# Editing a minibinder against a TIGR01244 family phosphatase

Our target is a TIGR01244 family phosphatase from Gammaproteobacteria.

Target sequence: MSNKINIFKISNDYSVAEQIFPEDLTEIKAAGFLAVICNRPDHEEFSQPTADAIADKCKKLGILFYHIPVLNMPIEDESIIKQHLIVKKSDGPVLAYCRSGQRSTVIWHAGLGNKLQIFDK

Starting binder sequence: SFAEAAFGEEGKLLEFLIRNAESDDFDPEMKYINFLLARDKIRELIRRASPEEREELRRIGRKVKRRRIEIARSEGADDLAEEIERER

This is the structural model for those sequences.
Amino acid sequence: MSNKINIFKISNDYSVAEQIFPEDLTEIKAAGFLAVICNRPDHEEFSQPTADAIADKCKKLGILFYHIPVLNMPIEDESIIKQHLIVKKSDGPVLAYCRSGQRSTVIWHAGLGNKLQIFDK
Amino acid sequence: SFAEAAFGEEGKLLEFLIRNAESDDFDPEMKYINFLLARDKIRELIRRASPEEREELRRIGRKVKRRRIEIARSEGADDLAEEIERER
């Protein structure tokens, strides 16, 4: 049974997804992604594959892998800069994921220079 | 879905931003930002929508606007909520 993952293209170079699994990486490679960024900390859910499990499959397929965990607001400047530079310097499209894609979308938005501190509390 | 049928990949993204913002994740600032991006995408798509498509996008936009107001008020950002209410 083949389950296609849902990939949401934000820009020509950056797409986001919900949690992916090692068996999804063949499809991700075939779609042309050169790099995968995991924005999810390990051990948030019992059934969650570790970032290392995804990294191992990426390595076998020739996909670059980065783990830039995002917990909550505010996102650390170092993480924002690293994510931005990975996307900017990539020679092809990058896929980022977390649990729902929410954090992967927000960190990208921040990398465009947008302020993330919306609420003063 | 309407948005994907009408606008392809950009419609698929709009649906994702809204569904993603409605998820059970607990960070209200991240939820707000996803709704804000949805508002921006709606404004972009309206510029090239047919009259029927524009009407549906405005309905979706009103939902997104209400959600942004609700989140701002739940976080005590009442000045921001009042600003959003004045958006067209």

Every structure and every effect on binding here is a computer prediction, and none has been measured.

## 1. N34L+K63R

We begin with mutant N34L+K63R; predicted target binding is greatly diminished. The binder's N34, on helix 3, only grazes the target's Q102, T105 and V106, and its K63, on helix 4, has no lasting contact. The variant cannot be placed reliably on the target, so we have no new contacts to explain the loss. The starting design remains our template, the best design so far, on which the next edits are made.

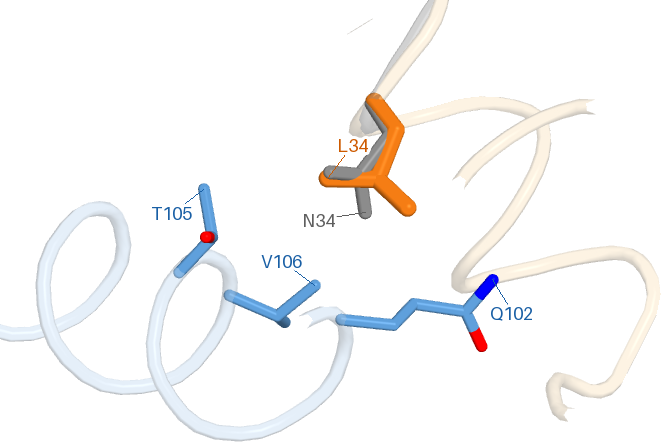
N34L, laid onto the earlier design's pose, with the old side chain in gray, the new one in orange, and the target's Q102, T105 and V106 in blue. The close-ups each come from a single predicted structure, whose polar contacts are dashed; the description keeps to bonds found in a majority of the models.

## 2. F26G+E29D

Were the binder to take on F26G+E29D, the predicted result would be an improvement in binding. The binder's loop residue F26 has no lasting contact, while glycine there brushes the target's Q102. On binder helix 3, the shorter D29 keeps its hydrogen bonds to the backbone of the target's I118 and F119, but its packing shifts from M73, I118 and F119 to Q117 and I118. The binder's P28 also settles against the target's F119. Perhaps this corner now fits the target's tail better, though we cannot credit either edit alone. Both enter the template.

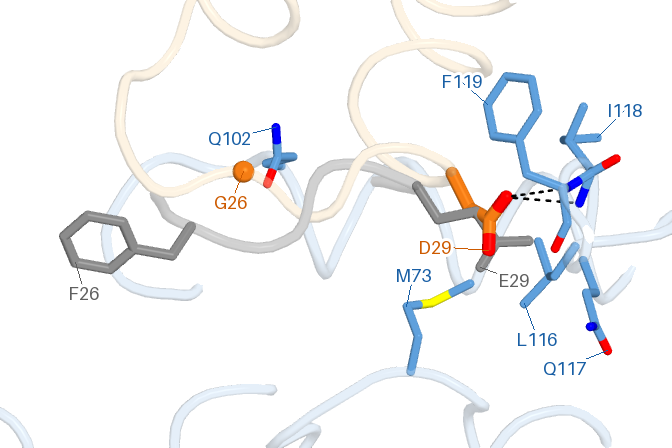
E29D and F26G with the target's M73, Q102 and L116 through F119.

## 3. R47E

It seems from the prediction that the R47E variant binds about as strongly as the template. Neither arginine nor glutamate at this spot on binder helix 3 stays in touch with the target, which probably explains why reversing the charge matters so little. We keep R47.

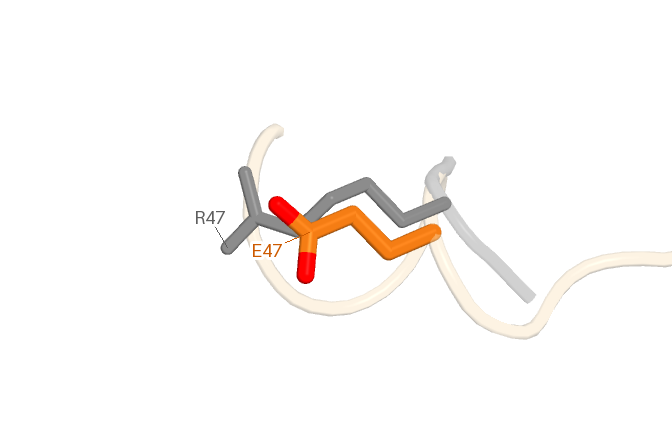
R47E, with no target residue close enough to be drawn.

## 4. K12I

If we introduce K12I, what we see is far looser predicted binding. The binder's K12, on helix 2, hydrogen-bonds to the backbone of the target's I7 and lies against its F8. With isoleucine, no dependable binding arrangement emerges. A shorter, branched side chain with no amino group may suit this site poorly, but that is an inference from the old contacts. K12 stays.

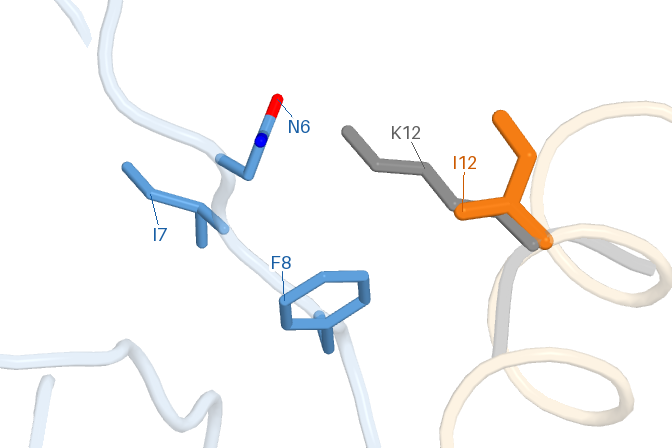
K12I beside the target's N6, I7 and F8.

## 5. I33H+G61A

Once I33H+G61A is introduced, the modelled interaction weakens. On binder helix 3, I33 nestles against the target's V106, H109 and L116. Histidine instead hydrogen-bonds to the backbone of the target's K115 and L116 and rests on L116 and I118. Binder position 61 stays clear of the target either way. The new bonds may not repay the packing lost on the target's helix, and we take neither edit.

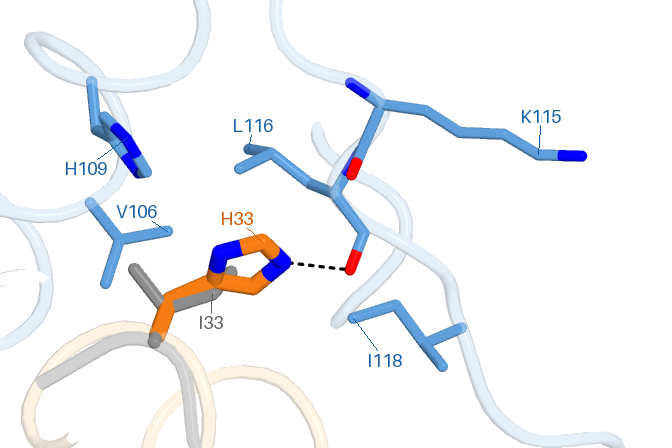
I33H among the target's V106, H109, K115, L116 and I118.

## 6. K12D

Now mutant K12D; predicted target binding is diminished. Aspartate still lies against the target's F8, but the hydrogen bond to the backbone of its I7 is gone. A charged carboxylate cannot donate a hydrogen bond as lysine does, which may be part of the cost. The template is unchanged.

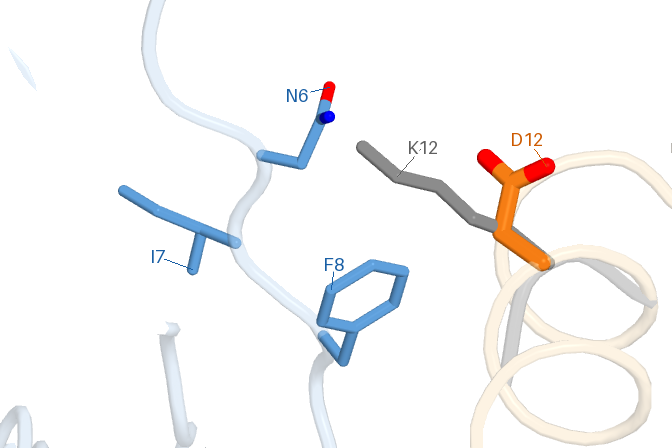
K12D beside the target's N6, I7 and F8.

## 7. L13W+E75D

Were the binder to take on L13W+E75D, we would expect a large loss of binding. The binder's L13, on helix 2, sits against the target's I10, and its E75, on helix 4, against the target's F119. The variant has no trustworthy placement. Tryptophan could be too bulky, or aspartate too short, and we cannot tell which. We drop both.

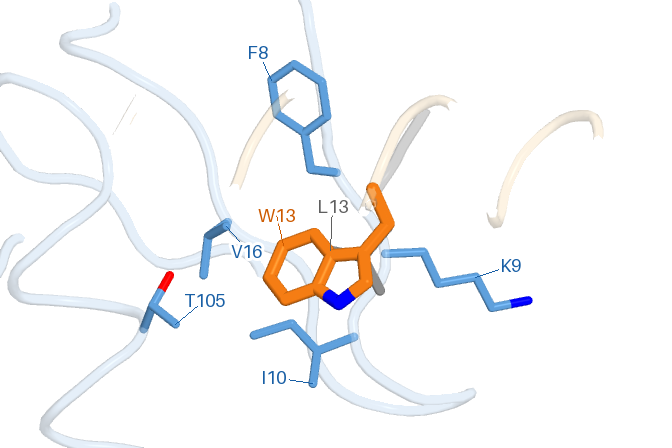
L13W with the target's F8, K9, I10, V16 and T105.

## 8. K12S+N20Q

It seems that the K12S+N20Q variant, as modelled, binds far less strongly than the template. Serine is probably too short to reproduce lysine's contacts with the target's I7 and F8. Glutamine lengthens the binder's N20, a helix 2 residue that meets the target's Q102 through packing and a backbone hydrogen bond. The new complex is too uncertain to read, and neither edit is kept.

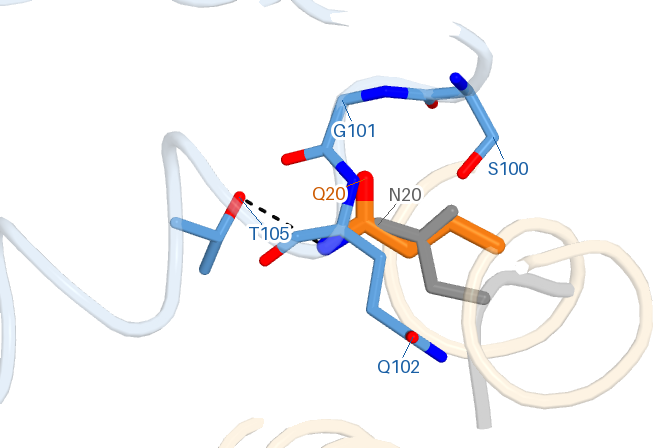
N20Q near the target's S100, G101, Q102 and T105.

## 9. N20S

If we introduce N20S, what we see is steady predicted binding. Serine gives up the packing against the target's Q102 but retains the backbone hydrogen bond to it. That packing therefore appears dispensable here. With nothing gained, we keep N20.

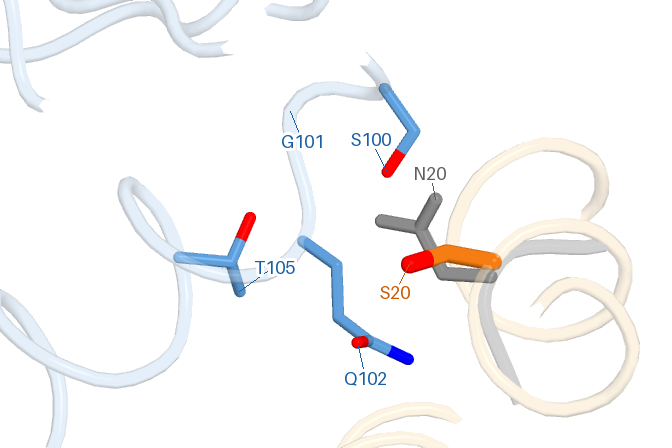
N20S near the target's S100, G101, Q102 and T105.

## 10. L37N+E75Y

Once L37N+E75Y is introduced, the predicted interaction weakens sharply. In this template the binder's L37, on helix 3, only skims the target's T105 and H109, while its E75 leans on the target's F119. We get no reliable picture of the bound variant. A tyrosine ring might crowd the target's tail, but this pair alone cannot show which edit is responsible. The template stands.

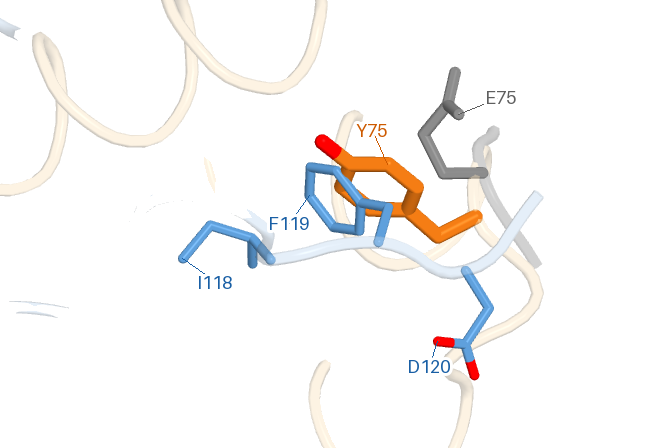
E75Y, laid onto the earlier design's pose, with the target's I118, F119 and D120.

## 11. K31R+N34M

Next is mutant K31R+N34M; predicted target binding is greatly enhanced. Both edits lie on binder helix 3. Position 31 just brushes the target's Q102, before and after. Position 34 goes from glancing contact to packing against the target's Q102 and T105. Nearby, the binder's D27 gains a hydrogen bond to the backbone of the target's M73.

Methionine is long and flexible, so it may fill a space that asparagine leaves open and that the branched leucine of trial 1 might not fit. Neither edit is tested alone, however, and both join the template.

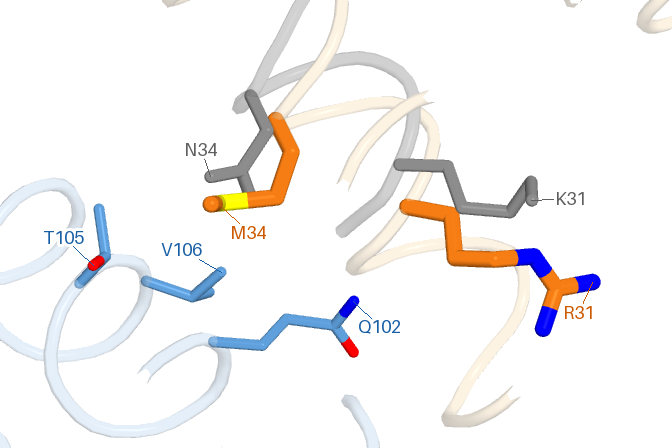
N34M and K31R with the target's Q102, T105 and V106.

## 12. K12L+N20H

Were the binder to take on K12L+N20H, the result would be essentially no change in predicted binding. Leucine loses the hydrogen bond to the target's I7 and hardly reaches its F8. Histidine gives up asparagine's bond to the target's S100, but hydrogen-bonds to Q102 and packs against it. So the lysine is replaceable in this setting, possibly because one edit offsets the other. We carry neither forward.

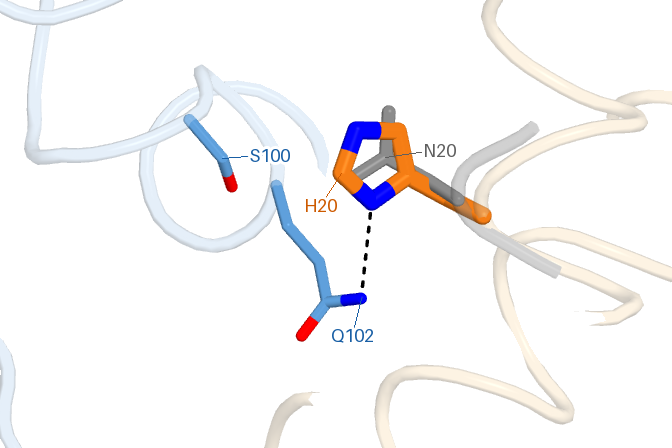
N20H beside the target's S100 and Q102.

## 13. E9W+N20E

It seems from the prediction that the E9W+N20E variant binds much less strongly than the template. On binder helix 2, tryptophan covers the target's K9 and I10, where glutamate only grazed K9. The binder's E20 keeps the hydrogen bonds to the target's S100 and Q102, although its I33 slips off the target's H109. These contacts hardly explain so large a drop. One possibility is that a negative charge is unwelcome at position 20. Both edits are set aside.

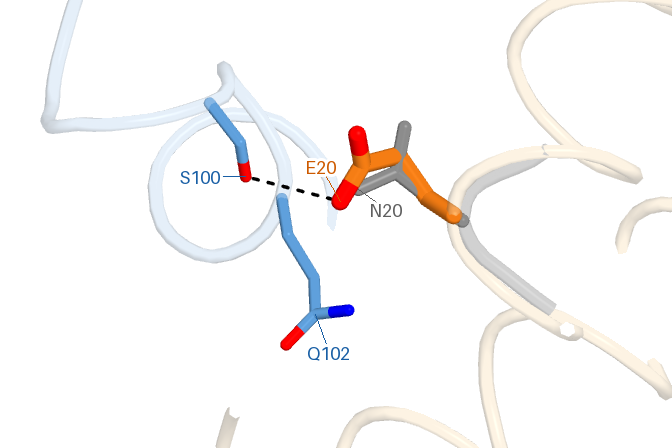
N20E beside the target's S100 and Q102.

## 14. K12W+L13E

If we introduce K12W+L13E, we see much looser binding in the model. The binder's W12 holds neither of lysine's contacts with the target's I7 and F8, and its E13 scarcely reaches the target's I10, a nonpolar partner ill suited to a carboxylate. Loosening two neighbouring holds on the same target strand plausibly explains the loss. We keep K12 and L13.

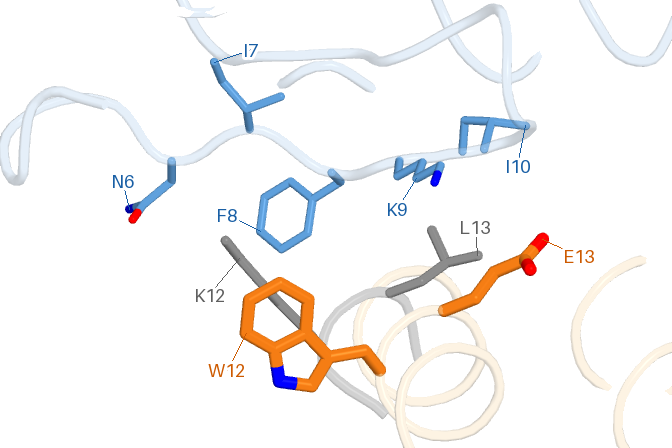
K12W and L13E along the target's N6 through I10.

## 15. R47E

Once R47E is introduced into the current template, the predicted interaction persists essentially unaltered. As in trial 3, neither side chain engages the target, and R47 stays.

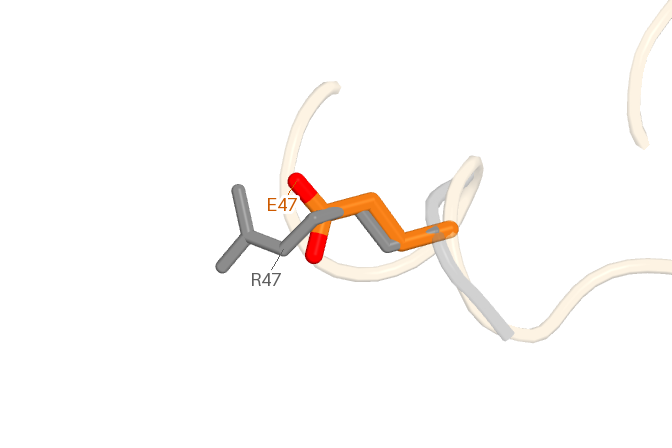
R47E, with no target residue near enough to appear.

## 16. N20E+L37T

Take mutant N20E+L37T; computed target binding is severely diminished. The binder's E20 again keeps the bonds to the target's S100 and Q102. Its L37 now rests on the target's H109, which the shorter threonine only skims. The binder also loses the salt bridge from D25 to the target's R99, and the contacts from D27 and D29 to the target's M73. Both variants with N20E fare badly, which casts suspicion on it without isolating it. Neither edit is kept.

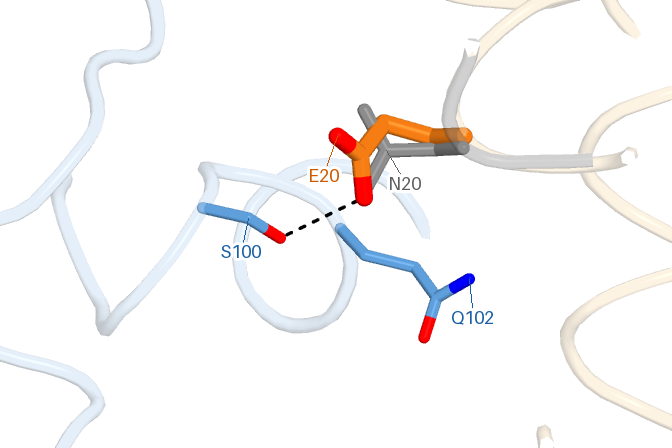
N20E with the target's S100 and Q102.

## 17. L17H+M30E

Were the binder to take on L17H+M30E, the predicted result would be a heavy loss of binding. Binder position 17, on helix 2, grazes the target's T105 either way. But M30, on binder helix 3, reaches in among the target's N72, M73, I75, Q102, R103 and V106, and glutamate retains only M73 and V106. Burying a charge in this partly nonpolar pocket is probably costly, even with a new salt bridge from the binder's D40 to the target's K115. The template stays as it is.

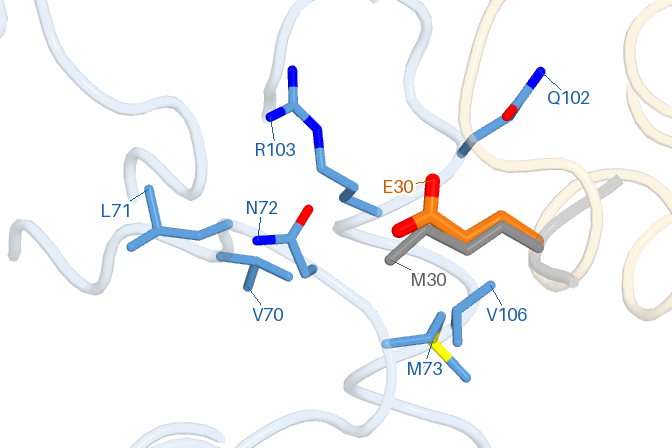
M30E among the target's N72, M73, Q102, R103 and V106.

## 18. M30L+I33Q

It seems that the M30L+I33Q variant, as computed, binds less strongly than the template. Leucine keeps the target's M73, R103 and V106 but loses N72, I75 and Q102, perhaps for lack of methionine's reach. Glutamine stays on the target's V106, exchanges M73 for L116, and replaces packing on H109 with a hydrogen bond. As in trial 5, a polar residue at binder position 33 accompanies a loss, though either edit could contribute. We retain M30 and I33.

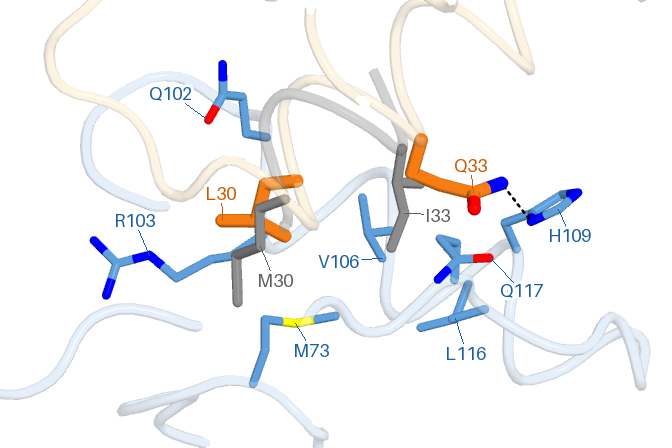
M30L and I33Q with the target's M73, Q102, R103, V106, H109 and L116.

## 19. L37N

If we introduce L37N, what we see is tighter predicted binding. Where leucine simply lies against the target's H109, asparagine hydrogen-bonds to it. Elsewhere the binder's L13 gains contact with the target's K9, and its N20 engages the target's S100 and Q102 more fully, while the salt bridge to the target's R99 and some contacts with its M73 disappear.

This edit comes alone, so it earns the credit, probably because an amide makes a good partner for the histidine ring. It also points to E75Y as the trouble in trial 10, although the template has changed since then. We keep L37N.

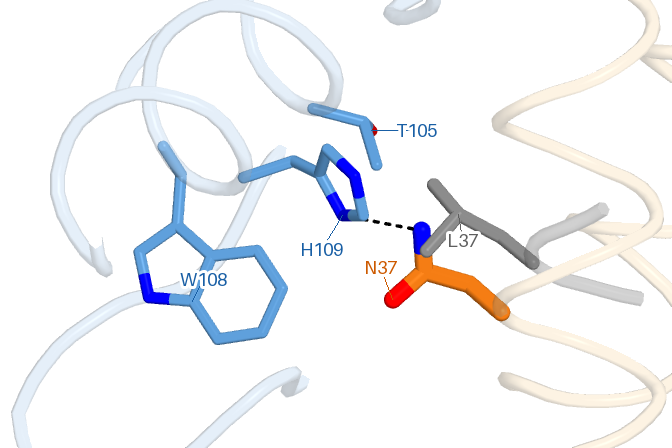
L37N beside the target's T105, W108 and H109.

## What this target wants from a binder

The best design overall carries F26G+E29D+K31R+N34M+L37N and is predicted to bind far better than the starting design.

Final sequence: SFAEAAFGEEGKLLEFLIRNAESDDGDPDMRYIMFLNARDKIRELIRRASPEEREELRRIGRKVKRRRIEIARSEGADDLAEEIERER

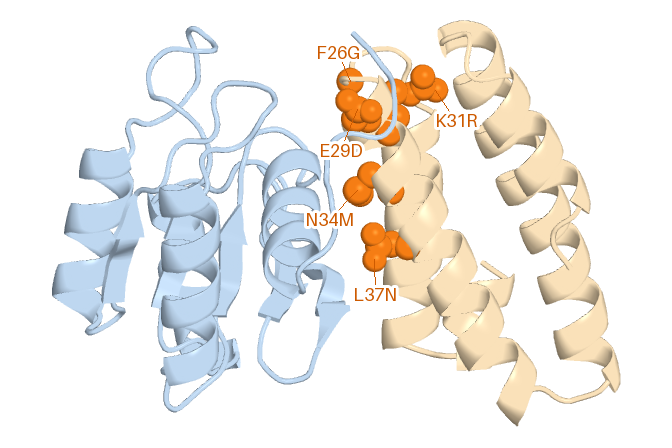
The whole final complex, with the target in pale blue, the binder in pale orange, and the side chains that differ from the start as orange spheres.

The predictions favor an interface built around binder helix 3. They prefer a flexible, nonpolar M30 among the target's M73, Q102, R103 and V106, and a nonpolar I33 against the target's V106 and H109. They favor the binder's M34, introduced together with R31, reaching the target's Q102 and T105, and its N37 hydrogen-bonding to the target's H109.

On one flank, the binder's K12, L13 and unedited F16 meet the target's strands, with lysine supplying a hydrogen bond and the other two nonpolar packing. Binder position 20, by the target's S100 and Q102, accepts asparagine, serine or, alongside K12L, histidine. On the other flank, the binder's short D29, introduced with G26, bonds to the backbone of the target's tail, while its P28, Y32, I71, E75 and A77 gather around the target's F119.

The predictions argue against isoleucine or aspartate at binder position 12. Less firmly, because the edits come in pairs, they disfavor glutamate at 13, 20 or 30, polar residues at 33, and aspartate or tyrosine at 75. Overall, they favor preserving the nonpolar core and placing a hydrogen bond at its edge, where the target offers a polar partner.